# Point mutations in a nanobody directed at the Mu-like prophage protein gp37

The target is gp37 from Enterobacterales: MITTIEDALCLRLHEGLGLMVSDVVSWDVMTDDLAVILGRLPGAFVTFTGITSSVAHDTRRTRYKVSGRFGVYVADYNLRENEAIRHGGVRLDEPGCYRMVRAVRRLLSGQDLGLNIGCLQPATVRPVTNRVFSEQAVAMYECLFDTTWYEDTLPNRSWPVPPDSDDLPDMDFVRWQGRMDAPVPPHHSTHGAFSIDGEVVAQDIVNHQKTTETSDD

The starting nanobody is: QVQLVESGGGMVQPGGSLRLSCAASGFTFSSYWMSWVRRAPGKGPEWVSTIFRGGQLTSYADSVKGRFTISRDNAKNTLYLQMNSLKPEDTALYYCTAAKNLYNRGLEPGFDYWGQGTQVTVSS

The predicted pose of the binder on its target:
């Protein structure tokens, strides 16, 4: 869900901001190489900032309502002119980053992004300051947004079952070789009989052939 | 070492179908936005479609909407493009690309990785 929300944010901002930005990027401004940010200005940068709470959903207790927070960072050069240009913008219409902050909040507030999530709620906006941004004449603002989604639980003391489809999230347990419970047996008309009959086919396997002839399994 | 290897191109009559594949290696495939970009004879690159990391979100150029379907298999590190109702104007070299950005300039896509391309020819 986290990755899906980030991607949906990026798509919405890309379509909505148009040429106001040159790039929309999935990016962690706190841990990633700042040279990448400098190459993509004016830019919008999207990251997940954290889960703020997880609360049992209703009396069913088979799922939790998760509250998550996402950051949209908008940045541009102020071109080493004075503070008035940064606040007034290059064409002196409106501040560069302030225009982007307004646009981002207008595009995202109240949106579910076409996902099964709570509508995005605008939260705080703050300038991002650090020595590198000051030295490179970059203005950056953090725009926070909150949403909610549900996460299902495994039955108590059970393990994930290998999913039927490779695109399901629990496929990660197969891919990374985690402990899993046995899959639900496949529905099988006649061939299921041989796995039951341990007598002749005991060879097999499991299950794909006879013992004497089975190539390599 | 990053590799993107396209396949499935060829010649087809108008109204026909093709399915392109792109095998990826040398990077974490599931962490990248995957795109198809095409270059027609005598033209610059044209973005065709993007599929996002989970495969649930897709975006298409207006010229291909309703005819092309992008998909990905993160378990097999493979990107696909199903092309239906092909037209002569779809004739191009089709590139598989990977990036972490959506480029807004519309002039030249700024993707991190590119394949060699596979030729699609639609002739009447």
């Amino acid at each position: 869900m986290i990755t899906t929300i980030e991607d949906a944010l990026c798509l919405r901002l890309h379509e909505g901001l148009g040429l106001m930005v040159s790039d929309v990027v999935s990016w962690d401004v706190m841990t990633d190489d700042l040279a990448v940010i400098l190459g993509r200005l004016p830019g919008a940068f999207v990251t997940f900032t954290g889960i703020t709470s997880s609360v049992a959903h209703d009396t069913r207790r088979t799922r939790y309502k998760v509250s998550g927070r996402f950051g949209v960072y908008v940045a541009d050069y102020n071109l080493r002119e004075n503070e008035a240009i940064r606040h007034g913008g290059v064409r002196l219409d409106e501040p560069g980053c302030y225009r982007m902050v307004r646009a981002v909040r207008r595009l995202l507030s109240g949106q579910d992004l076409g996902l099964n999530i709570g509508c995005l709620q605008p939260a705080t906006v703050r300038p991002v300051t650090n020595r590198v941004f000051s030295e490179q004449a970059v203005a950056m603002y953090e725009c926070l947004f909150d949403t909610t989604w549900y996460e299902d639980t495994l039955p108590n003391r059970s393990w994930p079952v290998p999913p039927d489809s490779d695109d399901l999230p629990d496929m990660d347990f197969v891919r990374w070789q985690g402990r899993m419970d046995a899959p639900v047996p496949p529905h099988h008309s006649t061939h299921g009989a041989f796995s039951i009959d341990g007598e002749v086919v005991a060879q097999d396997i499991v299950n794909h052939q006879k013992t004497t002839e089975t190539s390599d399994d | 070492q990053v590799q993107l290897v396209e396949s499935g191109g060829g010649m087809v009559q108008p109204g026909g179908s093709l399915r392109l594949s792109c095998a990826a290696s040398g990077f974490t495939f599931s962490s990248y936005w995957m795109s198809w970009v095409r270059r027609a004879p005598g033209k610059g690159p044209e973005w065709v479609s993007t599929i996002f990391r989970g495969g649930q979100l897709t975006s298409y150029a207006d010229s291909v909407k309703g005819r092309f379907t992008i998909s990905r298999d993160n378990a097999k590190n493979t990107l696909y493009l199903q092309m239906n109702s092909l037209k002569p104007e779809d004739t191009a070299l089709y590139y598989c690309t990977a990036a972490k950005n959506l480029y807004n300039r519309g002039l030249e896509p700024g993707f991190d990785y590119w394949g060699q391309g596979t030729q699609v020819t639609v002739s009447s």

The site comprises a helix near the target's N-terminus, the following loop around Gly18 to Ser22, and a strand that includes Val24 to Ser26. The nanobody's CDR1 and CDR2 gather around Asp7 of the helix, while CDR3 runs along the loop and strand.

All structures and binding effects here are computational predictions, with no experimental measurement behind them. Each mutation is made in the nanobody, on the running best, and numbering is sequential along each chain.

## Phenylalanine 52 to glycine

Phe52 of CDR2 rests against Asp7 and Leu11 of the target helix. Our calculations indicate that glycine strongly favors complex formation, and this mutant becomes the running best. Gly52 only grazes Asp7, but the nanobody's Gly54 gains a backbone hydrogen bond to it, Asn104 meets target Val21, and Arg105 bonds to the backbone of target Leu19. Nanobody Trp33 gives up its hydrogen bond to Asp7 and its contact with target Ser26. Removing the ring probably lets the surrounding loops settle closer.

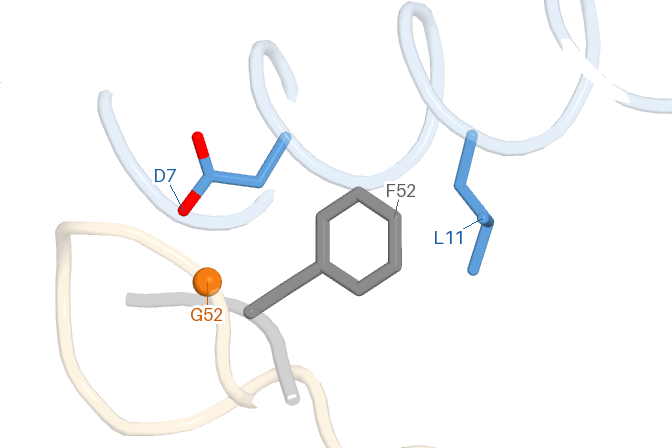
Phenylalanine 52 to glycine beside target Asp7 and Leu11, with the old side chain in gray, the new residue in orange and the target in blue. In every panel, a dashed line is a polar contact in that particular model; the description keeps to bonds found in a majority of the models.

## Arginine 105 to asparagine

Arg105 of CDR3 hydrogen-bonds to the target backbone at Leu19, Met20, Leu92 and Asp93, and also lies against Val21, Ser22 and Pro42. Predicted affinity following the mutation to asparagine turns out lower. Asn105 makes no lasting contact, presumably because it is too short to reach these loops.

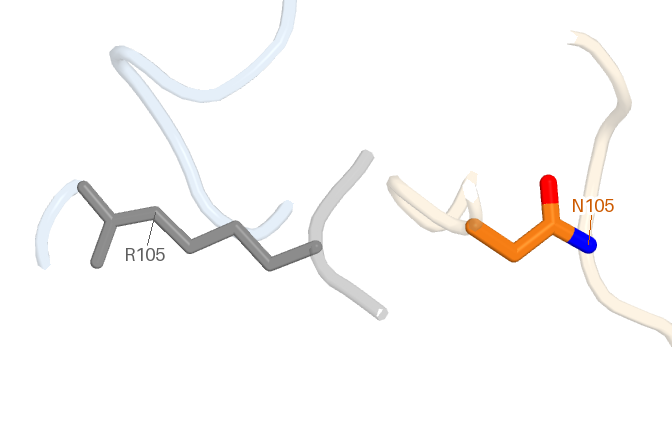
Arginine 105 to asparagine, with the earlier nanobody overlaid on the new pose and no target residue near enough to draw.

## Arginine 105 to glycine

Glycine removes altogether the side chain that bridges the target loops around Leu19 and Asp93. Computational scoring places this mutant below the running best. Gly105 merely brushes target Leu19, Val21 and Ser22, so flexibility seems a poor exchange for the arginine's hydrogen bonds.

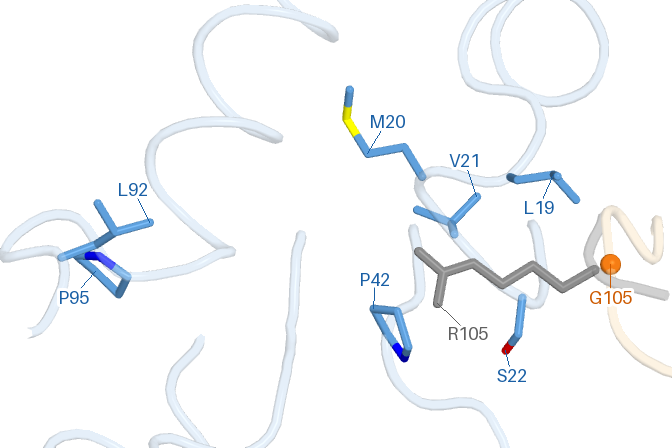
Arginine 105 to glycine, with target Leu19 to Ser22, Pro42, Leu92 and Pro95.

## Arginine 105 to tyrosine

Tyrosine offers a ring and a hydroxyl to the same target loops. Our calculations indicate that it strongly disfavors complex formation. No reliable binding geometry emerges, so contacts cannot explain the result, although a rigid ring may be ill suited to replace a flexible hydrogen-bond donor.

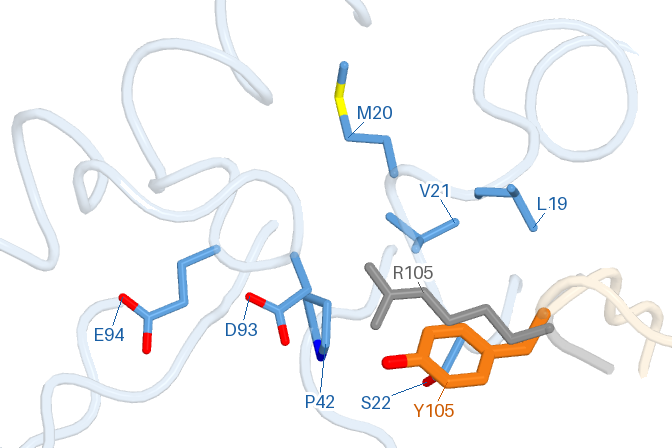
Arginine 105 to tyrosine, with target Leu19 to Ser22, Pro42, Asp93 and Glu94.

## Leucine 102 to methionine

Leu102 of CDR3 sits against target Cys10, Leu11 and His14, while its backbone pairs with that of target Val24. Predicted affinity with methionine turns out much lower. The mutant cannot be placed with confidence. Since both residues are hydrophobic, the branched shape of leucine probably matters.

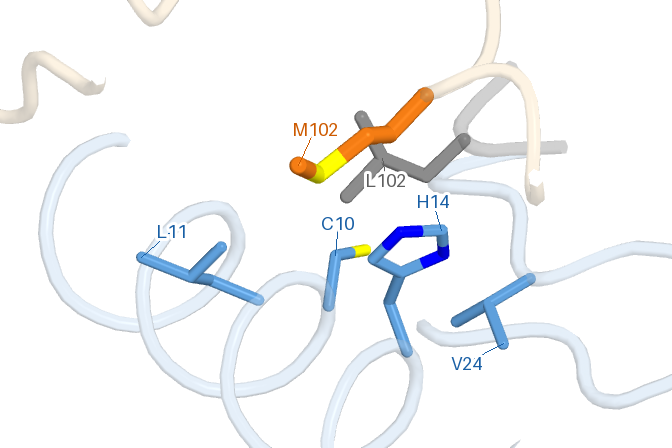
Leucine 102 to methionine, with target Cys10, Leu11, His14 and Val24.

## Tryptophan 33 to asparagine

Trp33 of CDR1 covers Asp7 and Cys10 of the target helix. Scoring of the modelled asparagine mutant places it far below the running best. Its position on the target is uncertain, but a small polar amide is unlikely to replace the broad surface of an indole.

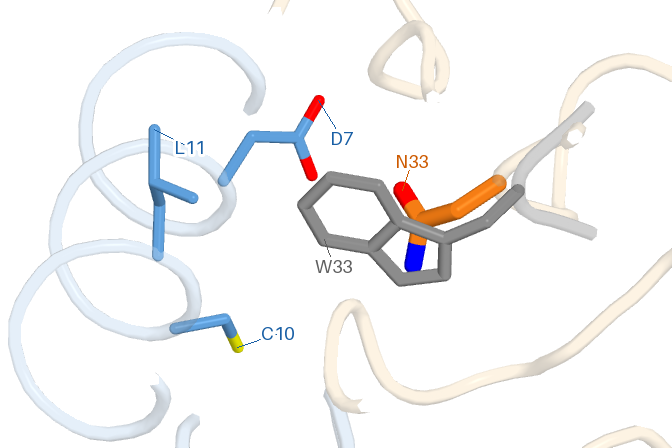
Tryptophan 33 to asparagine, with target Asp7, Cys10 and Leu11.

## Asparagine 104 to threonine

Asn104 of CDR3 hydrogen-bonds to the target's His14 side chain and to its backbone at His14, Gly18 and Ser22, and touches Val21. Our calculations indicate that threonine strongly disfavors complex formation. No dependable pose results. Asparagine may cap the end of the helix in a way that the shorter, branched threonine cannot.

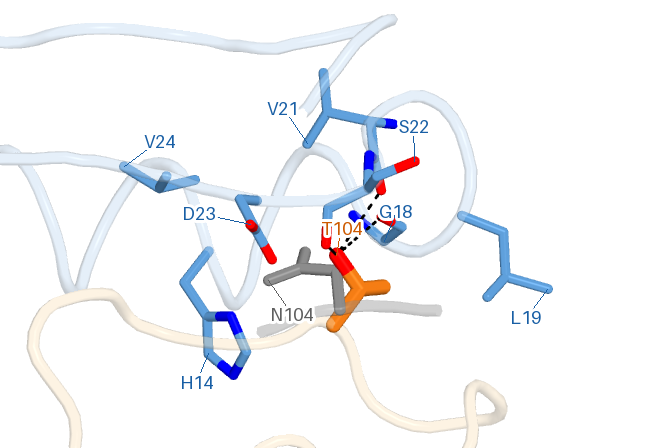
Asparagine 104 to threonine, with target His14, Gly18, Leu19 and Val21 to Val24.

## Glycine 54 to asparagine

Gly54 of CDR2 contributes a backbone hydrogen bond to target Asp7. Predicted affinity with asparagine turns out higher, and the mutation joins Gly52 in the running best. In place of the earlier bond, Asn54 touches target Thr3 and hydrogen-bonds to Thr4. Its amide appears to suit the polar start of the helix.

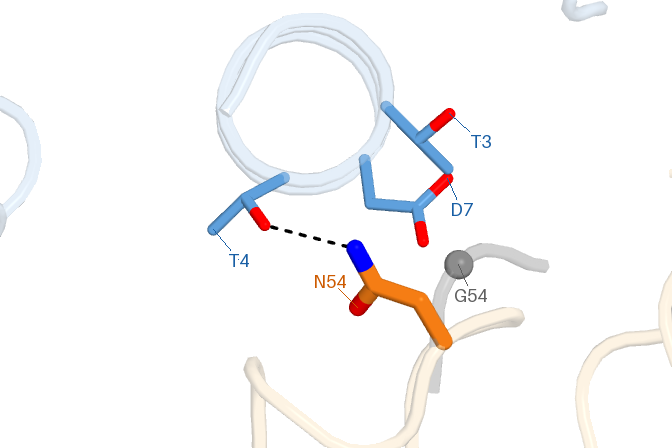
Glycine 54 to asparagine, with target Thr3, Thr4 and Asp7.

## Glycine 52 to tyrosine

Tyrosine returns a ring to nanobody position 52, where glycine makes only glancing contact with target Asp7. Computational scoring places the mutant far below the running best. Its pose is unresolved, but the result agrees with the phenylalanine comparison in suggesting that aromatic bulk here crowds the interface.

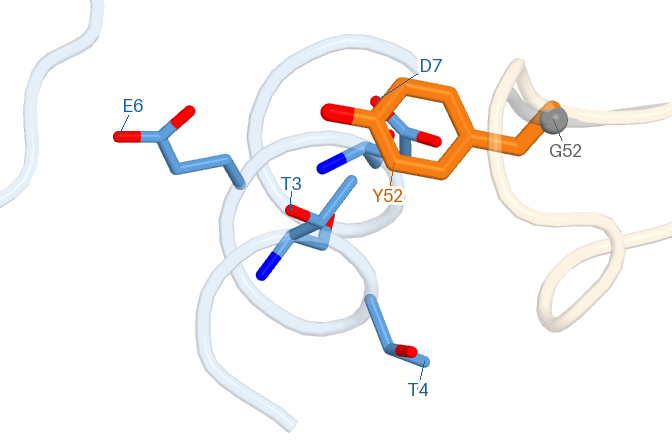
Glycine 52 to tyrosine, overlaid on the earlier design's pose, with target Thr3, Thr4, Glu6 and Asp7.

## Leucine 102 to phenylalanine

Phenylalanine enlarges the CDR3 side chain facing target Cys10, Leu11 and His14. Our calculations indicate that this strongly disfavors complex formation. Phe102 reaches the same residues, but the nanobody shifts and the backbone bond to target Val24 disappears. Nanobody Trp33 also leaves target Cys10, Arg53 no longer presses on target Asp7, and Asn104 loses its bond to the target's His14 backbone. The ring apparently fits only by displacing its neighbors.

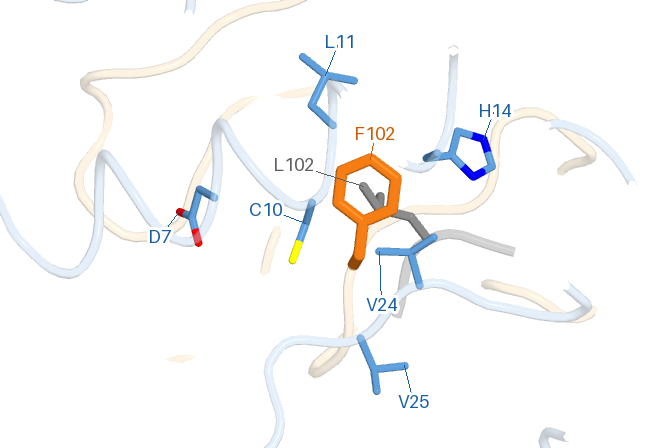
Leucine 102 to phenylalanine, with target Asp7, Cys10, Leu11, His14, Val24 and Val25.

## Leucine 102 to valine

Valine presents a shorter branched side chain to the same helical patch. Predicted affinity turns out much lower. Val102 still touches the patch, yet the pose again shifts, with the same losses at target Val24, Cys10 and His14, and nanobody Tyr103 parts from target Asp23. A new salt bridge from nanobody Arg105 to target Glu15 does not compensate. Leucine's length and shape probably allow it to meet helix and strand together.

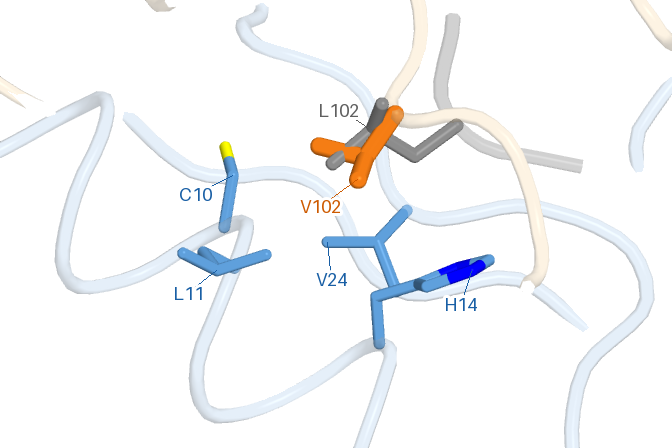
Leucine 102 to valine, with target Cys10, Leu11, His14 and Val24.

## Arginine 105 to valine

In the current running best, Arg105 bonds to the target backbone at Leu19, Met20 and Asp93, and still lies along Val21, Ser22 and Pro42. Scoring of the modelled valine mutant places it below the running best. Val105 finds no stable partner, and nanobody Asn104 loses contact with target Val21. As with the other replacements, the likely cost is arginine's combination of reach and hydrogen bonding.

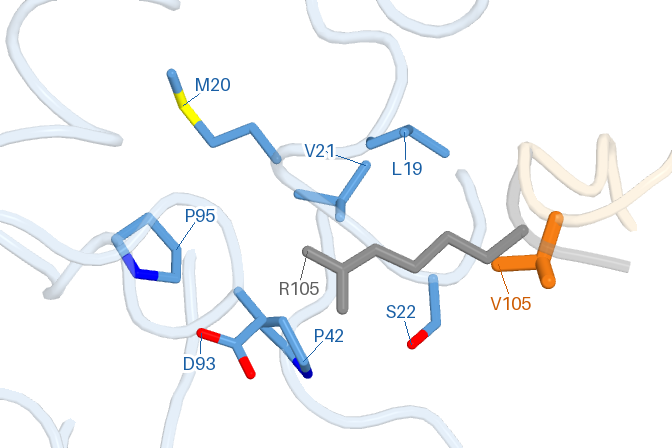
Arginine 105 to valine, with target Leu19 to Ser22, Pro42, Asp93 and Pro95.

## Arginine 53 to methionine

Arg53 of CDR2 forms salt bridges with target Glu6 and Asp7, hydrogen-bonds to Ser26 and, through its backbone, to Asp7, and touches Thr3. Our calculations indicate that methionine strongly disfavors complex formation. The nanobody adopts a different pose, with Met53 against target Thr4. The positive charge probably helps orient CDR2 on this acidic patch.

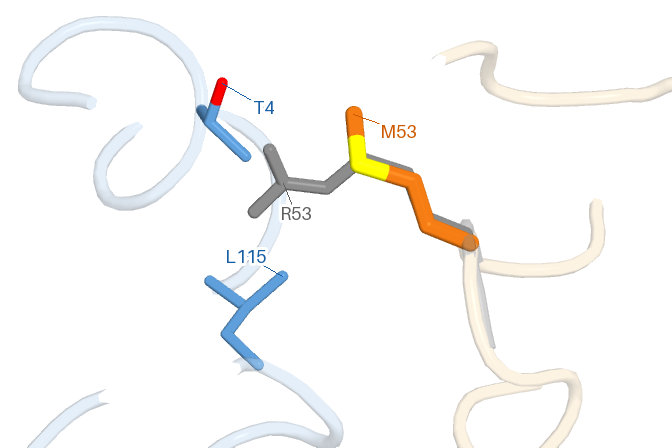
Arginine 53 to methionine, with the earlier nanobody overlaid on the new pose, beside target Thr4 and Leu115.

## Leucine 57 to valine

Leu57 of CDR2 lies on target Asp7, Ala8 and Leu11. Predicted affinity with valine turns out higher, and the mutation is kept. Val57 retains these contacts and adds target Thr4. Nanobody Trp33 and Ser59 now reach Leu11, and Ser59 hydrogen-bonds to target Glu15. The more compact side chain seems to permit a closer approach to the helix.

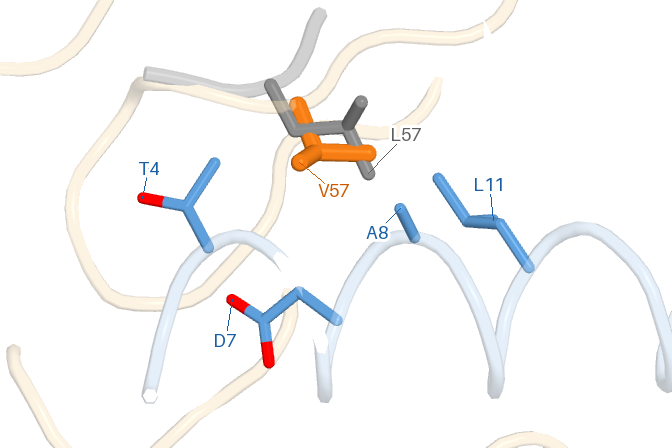
Leucine 57 to valine, with target Thr4, Asp7, Ala8 and Leu11.

## The combined mutations

The best design carries phenylalanine 52 to glycine, glycine 54 to asparagine and leucine 57 to valine. It ranks far above the start in the calculations, and its interface is modelled with confidence.

Its sequence is: QVQLVESGGGMVQPGGSLRLSCAASGFTFSSYWMSWVRRAPGKGPEWVSTIGRNGQVTSYADSVKGRFTISRDNAKNTLYLQMNSLKPEDTALYYCTAAKNLYNRGLEPGFDYWGQGTQVTVSS

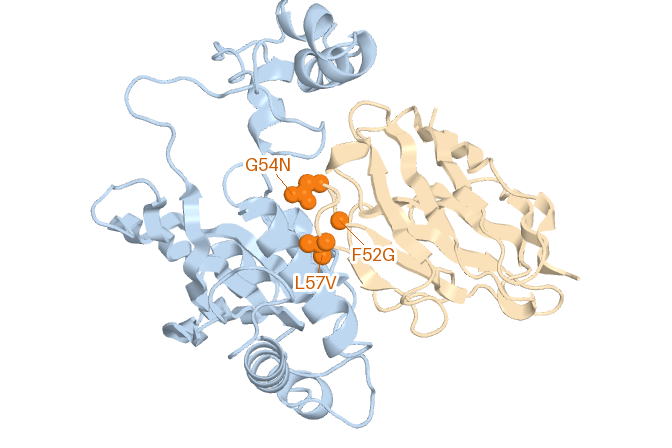
The final complex, with the target in pale blue, the nanobody in pale orange and the side chains that differ from the start as orange spheres.

Along the target helix, the predictions favor a binder with arginine at position 53 facing the acidic Glu6 and Asp7, and a broad tryptophan at 33 covering Asp7, Cys10 and Leu11. Around these they favor small residues: glycine at 52, a compact valine at 57, and an asparagine at 54 that can bond to target Thr4.

In CDR3, they favor leucine at 102 between the target's helix and strand, asparagine at 104 against the end of the helix, and arginine at 105 donating hydrogen bonds to the loop backbone. They disfavor an aromatic ring at 52, a small polar residue at 33, a neutral methionine at 53, and every replacement tested at 102, 104 and 105, even those that keep position 102 hydrophobic.